# Redesigning a nanobody against NfuA

Our target is the Fe/S-biogenesis protein NfuA from the Terrabacteria group, possibly a single domain of it.

Target: MNNDIELRIKAIIDKVRPFLISDGGNLEFVKYEDNIVYVKLTGACQDCPMLDVTLKDGIEELIINEIPEVKEVKNID

Starting nanobody, numbered sequentially along the chain: QVQLQESGGGLVQAGGSLRLSCTASGRTSDVVKMGWFRQAPGKEREFVATVGTARGITDYADSVKGRFTISRDNAKNTVYLQMNSLKPEDTAVYYCAADDVIAVLQRKGFAYWGQGTQVTVSS

Co-folded model of the target and the binder:
Amino acid sequence: MNNDIELRIKAIIDKVRPFLISDGGNLEFVKYEDNIVYVKLTGACQDCPMLDVTLKDGIEELIINEIPEVKEVKNID
Amino acid sequence: QVQLQESGGGLVQAGGSLRLSCTASGRTSDVVKMGWFRQAPGKEREFVATVGTARGITDYADSVKGRFTISRDNAKNTVYLQMNSLKPEDTAVYYCAADDVIAVLQRKGFAYWGQGTQVTVSS
């Protein structure tokens, strides 16, 4: 049952969302499936290469640090 | 805040080896990347190596690839830089740097810096 992990992921996302909103972006939880977190990550420059840095170096690293069961974080466009 | 403390610098002959350490303390739970930069006198600070705190993904400057290895202690907030085959041009003050998730999200570069440790490589 993934409910406890899902609640923990949502808490992490809620912690960081305000910093993305302040830069004109957003981060939304979509689903947790097969140890992969799916999110919708938007920014001021959605097509720019810095979106990968935000996702992989920031959000993914933080989530895996706190929830080691998570395999990766993917953006759903 | 995060405090960084470097150690392990010193004087070494060309071709020699040195191992630098950096320990993070304070609010380290949000630290997602740590690394090393260096600055020789009269030069701009230059990237050396980084490592991610969860997956351990490393990145290196071309000038040190194959000679330097960055690693992280899985039980501590400590990173190491193993420097082999040292050259006089590696002489610099080496700074530890750390990035927290907020600084990464806001694209602010590395948020925290140590005071630096001198590495001198004699010919």

Every structure and binding outcome we discuss is computed, not measured.

## A54H/V104I

We begin with the binder's Ala54, in CDR2, which nestles against the target's Glu61, Ile64 and Asn65, and Val104, in CDR3, which rests on the target's Asp57 and Gly58. The A54H/V104I variant is predicted to bind worse, and it has no reliable modelled pose. Both side chains grow, so crowding is plausible, but we can't say which is responsible.

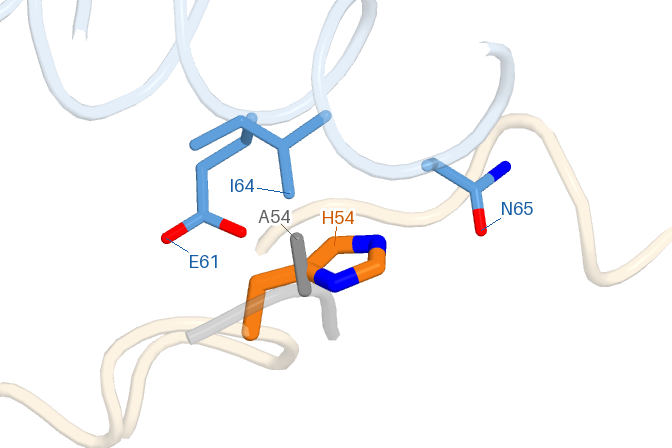
A54H beside the target's Glu61, Ile64 and Asn65, with the old side chain gray, the new one orange and target residues blue. Dashes in these pictures mark polar contacts in a single prediction; some don't hold up in repeat predictions, and the text doesn't count them.

## D30E/A54S

Back on the starting sequence, we pair serine at 54 with glutamate in place of CDR1's Asp30, which forms a salt bridge with the target's Lys15 and lies near the like-charged Glu66. Predicted binding deteriorates, again without a dependable pose. Serine's hydroxyl may suit Ala54's snug site poorly, though the two substitutions aren't separated here.

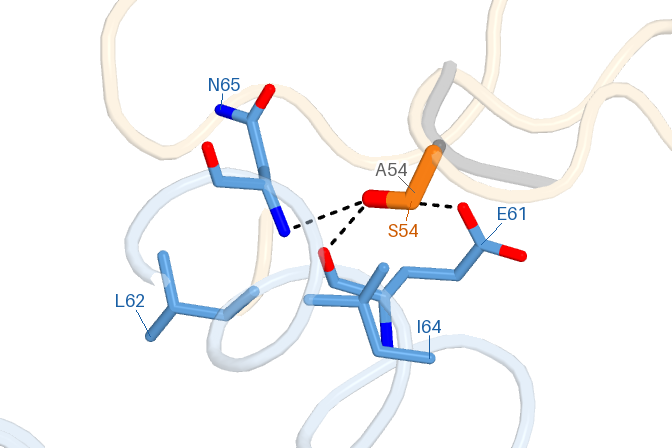
A54S with the target's Glu61, Leu62, Ile64 and Asn65.

## Q106L/R107H

In CDR3, Gln106 grazes the target's Phe19, Ser22 and Asp23, while Arg107 leans on its Met50. With Q106L/R107H, the binder is expected to track the parent sequence, our best so far, closely. Leu106 only brushes Phe19. His107 keeps the Met50 contact and adds a hydrogen bond to the target's Thr54, so arginine's charge seems dispensable. We keep neither substitution.

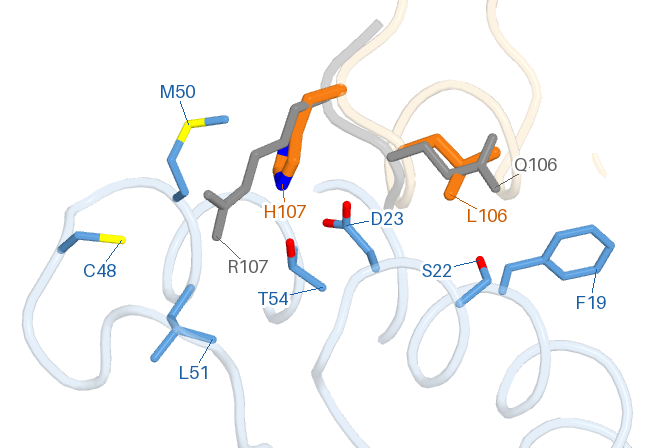
Q106L/R107H near the target's Phe19, Asp23, Met50 and Thr54.

## G52K

CDR2's Gly52 just reaches the target's Glu61. What does lysine do here? Likely nothing to predicted binding. Lys52 lies against Glu61 and forms a salt bridge with the target's Asp57, but the binder's Lys33 already pairs with that aspartate, so another partner may add little. Glycine stays.

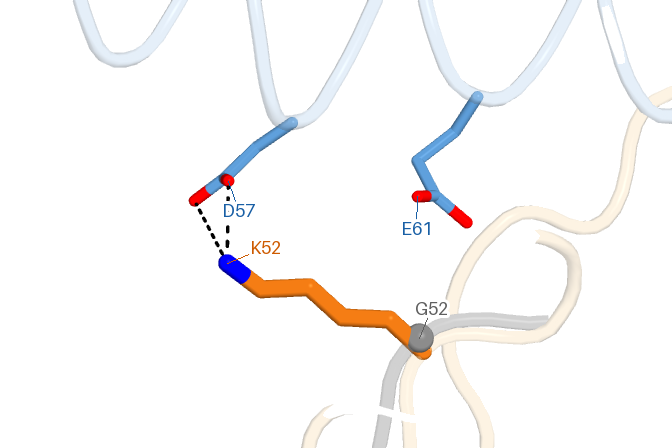
G52K with the target's Asp57 and Glu61.

## L105I

Leu105, in CDR3, sits against the target's Val16, Leu20, Thr54 and Ile59, a largely hydrophobic patch. The L105I variant is predicted to bind better. Ile105 keeps Leu20 and trades the other contacts for Phe19. Branching closer to the backbone may fit this surface better while remaining just as nonpolar. This becomes the parent sequence.

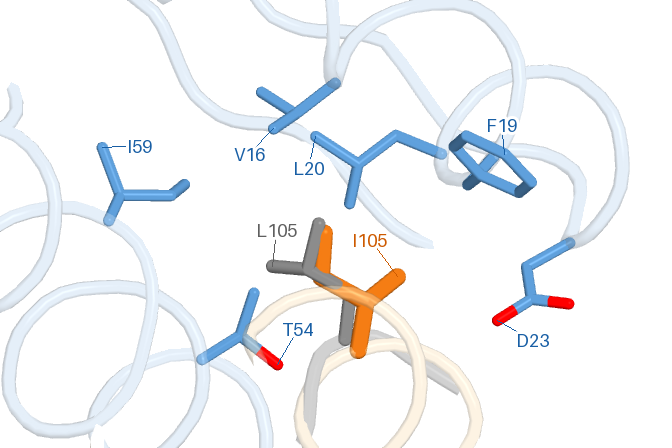
L105I among the target's Val16, Phe19, Leu20, Thr54 and Ile59.

## Q106L

Now we take Q106L alone, where the binder's glutamine skims the target's Phe19 and Asp23. Modelled binding remains comparable. Leu106 meets both residues more fully, and the binder's Lys33 settles against the target's Asp57. Perhaps covering an aromatic ring is offset by crowding a carboxylate with a nonpolar group. The parent sequence stands.

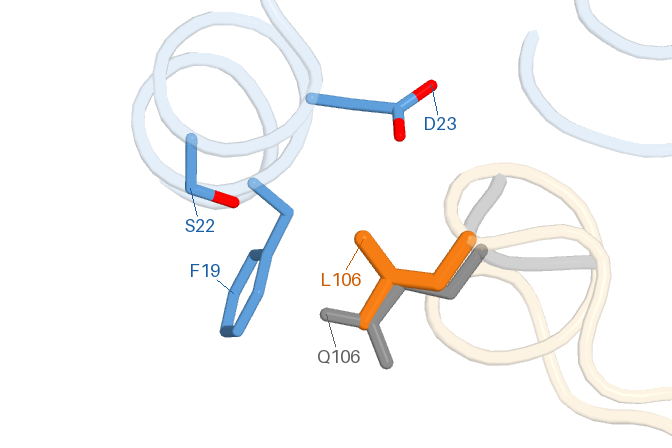
Q106L beside the target's Phe19, Ser22 and Asp23.

## V32M/A54L

CDR1's Val32 rests on the target's Glu61 and Leu62. The binder's Ala54 fits against Glu61, Ile64 and Asn65, with backbone hydrogen bonds to Glu61 and Asn65. Carrying V32M/A54L, the binder is predicted to fall far below the parent sequence. No convincing pose emerges. Both larger side chains face the same helix and could hold the binder away from it.

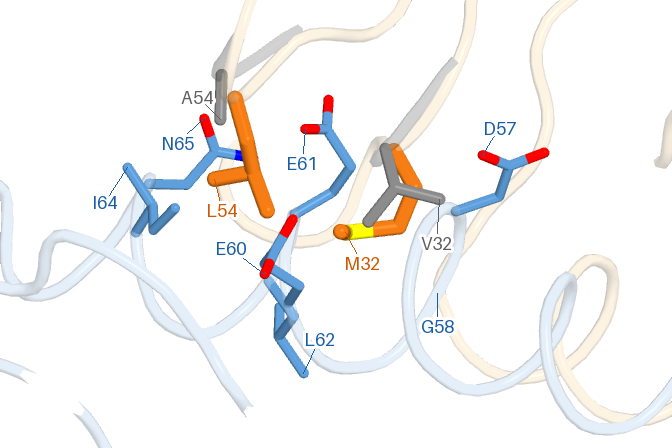
V32M/A54L laid onto the earlier design's pose, near the target's Glu61, Leu62, Ile64 and Asn65.

## A103S/Q106L

CDR3's Ala103 has no lasting target contact, and Gln106 lightly meets the target's Phe19 and Asp23. In short, the prediction for A103S/Q106L is better binding. Leu106 lies on Phe19, while Ser103 still makes no steady contact. Elsewhere, the binder's Ala54 loses its hydrogen bond to Asn65, and its Arg55 nears the target's like-charged Lys56.

Those contacts hardly explain a gain. Since Q106L alone was neutral, the serine or the combination presumably matters, perhaps by shaping the loop. Both join the parent sequence.

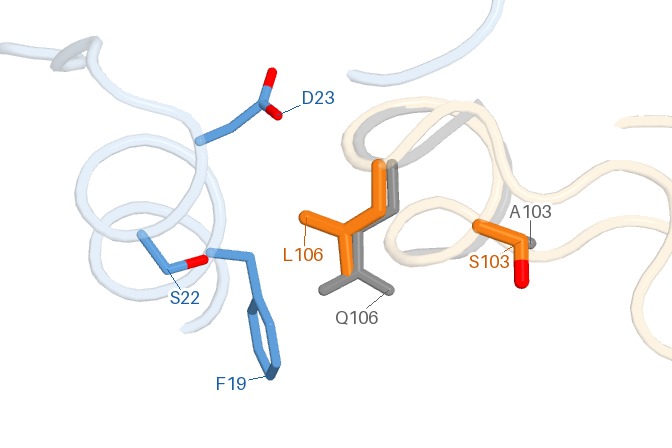
A103S/Q106L with the target's Phe19, Ser22 and Asp23.

## D30E/V104M

We return to the binder's Asp30, paired with the target's Lys15, and Val104, over the target's Asp57 and Gly58. The D30E/V104M variant is expected to bind about equally. Glu30 gives up the salt bridge and only grazes Leu62, while Met104 keeps valine's contacts. The binder's Arg55 gains contact with Glu61, and its Leu106 slips off Phe19. The Lys15 bridge seems expendable, unless other changes compensate. We keep neither substitution.

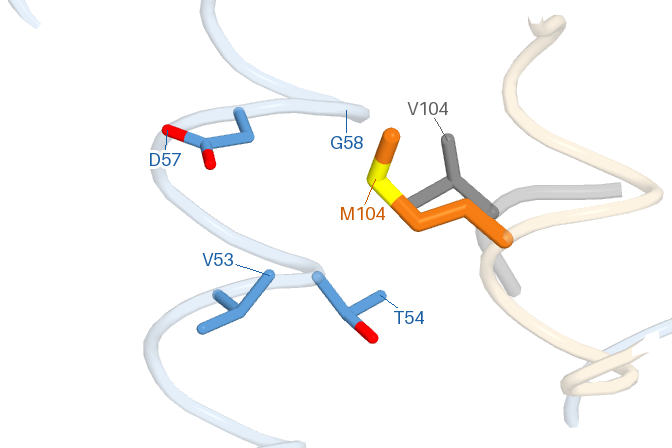
V104M beside the target's Val53, Thr54, Asp57 and Gly58.

## I57T

The binder's Ile57, in CDR2, has no consistent contact with the target. After I57T, predicted binding is comparable. Threonine makes no contact either, so polarity here probably matters little. We retain isoleucine.

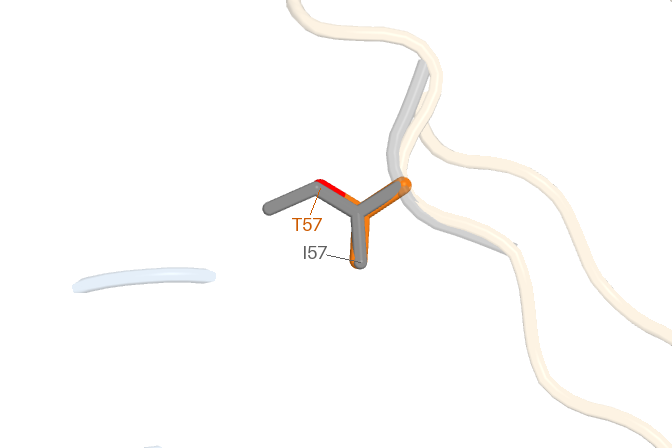
I57T, with no target residue close enough to draw.

## A111S

CDR3's Ala111 also makes no steady target contact. With serine there, the binder should stay level with the parent sequence in predicted binding. The added hydroxyl finds no target partner, and alanine stays.

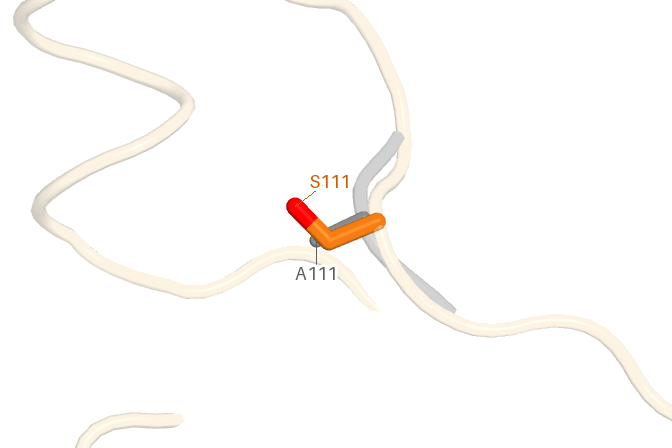
A111S, with no target residue near enough to show.

## S29T

Ser29, in CDR1, brushes the target's Leu62 and Glu66. The computed verdict for S29T is likely no change. Thr29 brushes only Leu62, and the binder's Arg55 no longer sits near the target's Lys56. An extra methyl at the rim seems to offer little, so we keep serine.

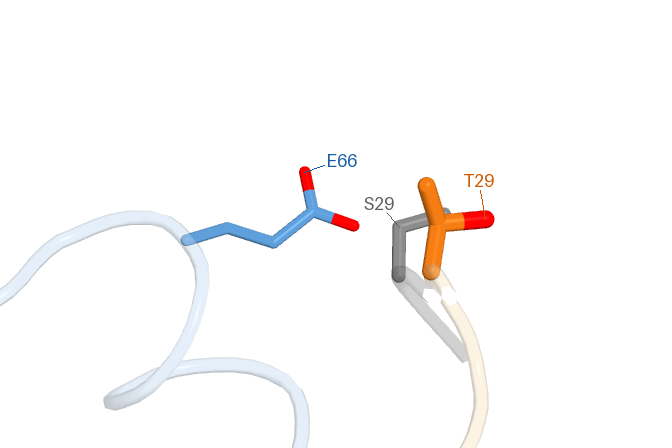
S29T near the target's Glu66.

## V32I

Next we change the binder's Val32 alone, where it meets the target's Glu61 and Leu62. The V32I variant is predicted to bind far worse, and the model cannot place it with confidence. Isoleucine adds just one carbon, which suggests that valine already fills the available space. That also fits the earlier result with methionine.

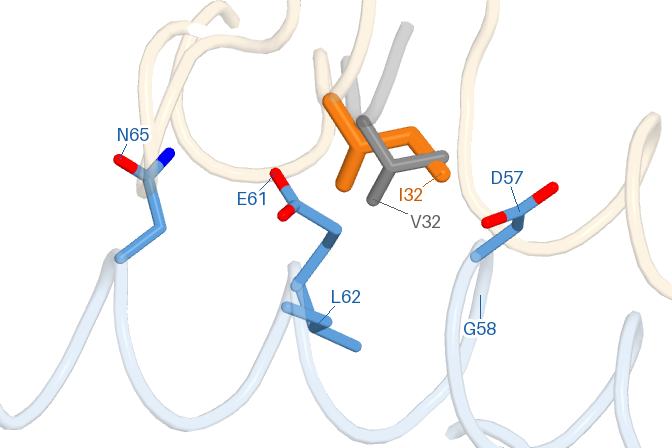
V32I with the target's Gly58, Glu61, Leu62 and Asn65.

## D99L

Asp99, in CDR3, has no stable contact with the target. With leucine in its place, predicted binding improves. Leu99 makes no steady contact either, but the binder's Ala54 regains its backbone hydrogen bond to Asn65, and Val104 lets go of the target's Asp57. Removing a negative charge may help against an acidic surface, or the loop may settle differently; the contacts can't tell us. D99L enters the parent sequence.

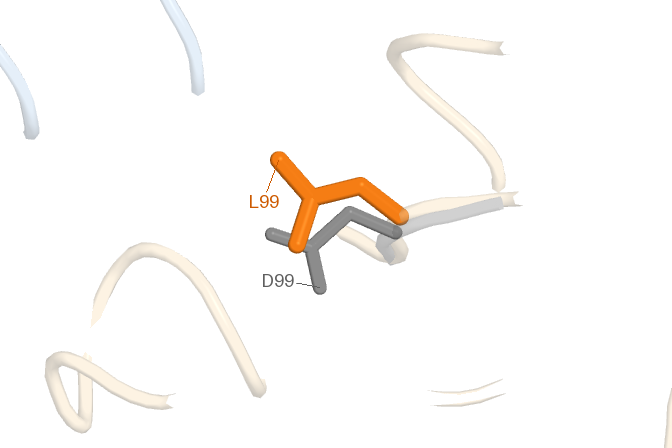
D99L, with no target residue close enough to appear.

## T53S

CDR2's Thr53 hydrogen-bonds to the target's Asn65 and makes a backbone hydrogen bond with Glu61. With T53S, the binder is expected to underperform the parent sequence. Ser53 keeps the Glu61 bond, but both it and neighbouring Ala54 lose their bonds to Asn65. Serine still has a hydroxyl, so threonine's methyl probably helps hold that group in position. Threonine stays.

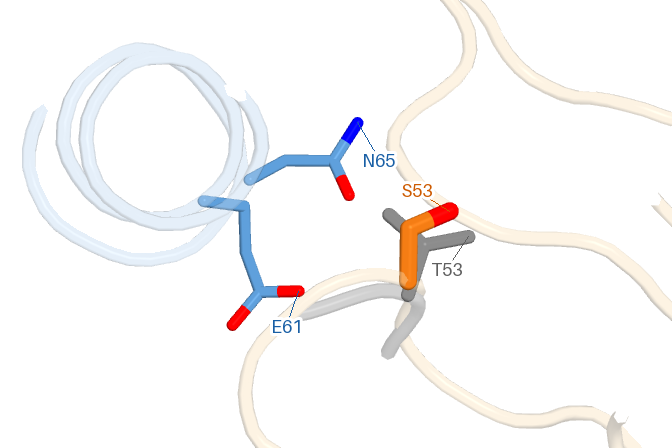
T53S beside the target's Glu61 and Asn65.

## A54L

Here A54L comes alone, replacing the binder alanine that fits against the target's Glu61, Ile64 and Asn65. The prediction is much weaker binding, with no trustworthy pose, so this substitution is enough by itself. The backbone hydrogen bonds to Glu61 and Asn65 require a close approach, and leucine's bulk probably prevents it.

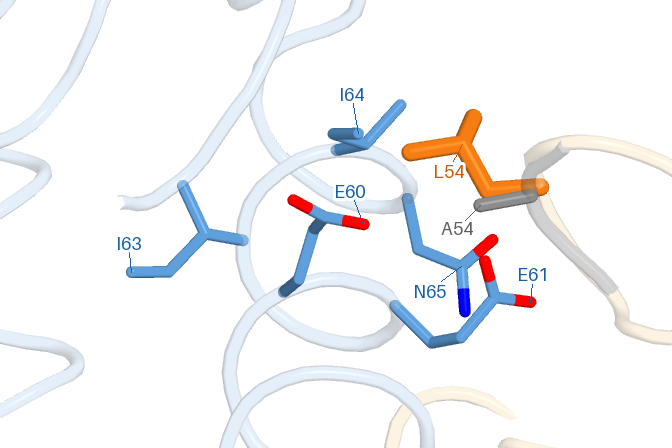
A54L laid onto the earlier design's pose, against the target's Glu60, Glu61, Ile64 and Asn65.

## I105P/R107L

The binder's Ile105 now covers the target's Val16, Phe19 and Leu20, and Arg107 lies on Met50. The I105P/R107L variant is expected to bind far worse and has no well-defined pose. Proline restricts the backbone and offers less hydrophobic reach, making it the natural suspect, although we can't clear Leu107.

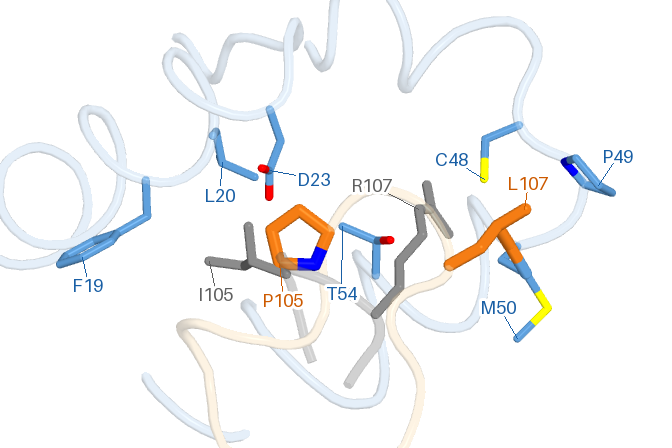
I105P/R107L near the target's Phe19, Leu20, Met50 and Thr54.

## A54Y/V104R

Here tyrosine replaces the binder's Ala54, against the target's Glu61, Ile64 and Asn65, and arginine replaces Val104, on the target's Val53 and Gly58. Predicted binding deteriorates sharply, and no credible pose remains. Tyrosine is probably too large, as leucine seemed to be, while arginine brings charge to a nonpolar contact. Either could contribute, and we keep neither.

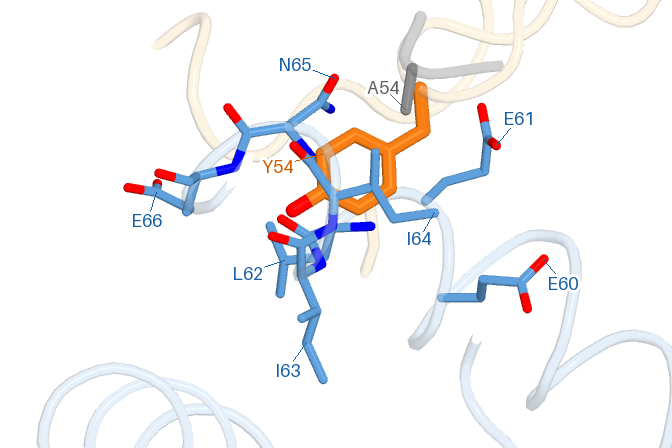
A54Y laid onto the earlier design's pose, by the target's Glu61, Ile64 and Asn65.

## What NfuA wants from a binder

Our best design carries D99L/A103S/L105I/Q106L, all in CDR3. It is predicted to bind far better than the starting nanobody, with moderate confidence in the modelled interface.

Final design: QVQLQESGGGLVQAGGSLRLSCTASGRTSDVVKMGWFRQAPGKEREFVATVGTARGITDYADSVKGRFTISRDNAKNTVYLQMNSLKPEDTAVYYCAALDVISVILRKGFAYWGQGTQVTVSS

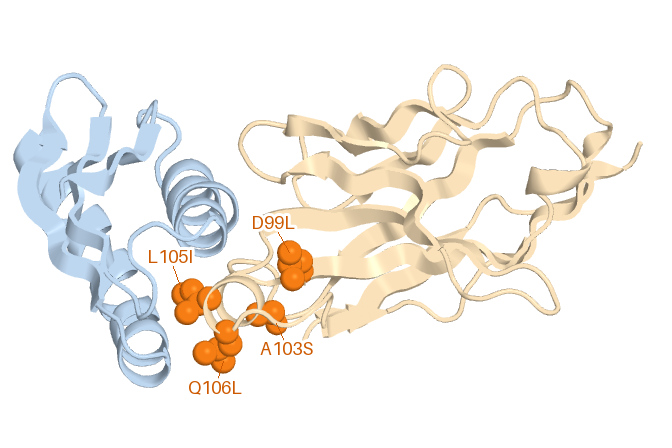
The final complex, with the target pale blue, the binder pale orange and the side chains that differ from the start as orange spheres.

The predictions favor a close fit along the target helix bearing Glu61 and Asn65: valine at binder position 32, threonine at 53 and alanine at 54. Around them, the binder's Lys33 pairs with the target's Asp57, and Arg55 with Glu60 and Glu61, though neither was varied. The binder's Asp30 pairs with Lys15, a bridge that seems less important.

In CDR3, they favor nonpolar side chains. The binder's Val101, Ile102, Val104 and Ile105 cover the target's Val16, Phe19, Leu20, Val53, Gly58 and Leu62, with isoleucine preferred over leucine at 105. Arginine or histidine at 107 can cover Met50. Leu99 helps without direct contact, and Ser103 and Leu106 help as a pair.

The predictions argue against extra bulk at binder positions 32 and 54, serine at 53 and, less certainly, proline at 105. And as Lys52 and His107 suggest, a new salt bridge or hydrogen bond need not improve predicted binding.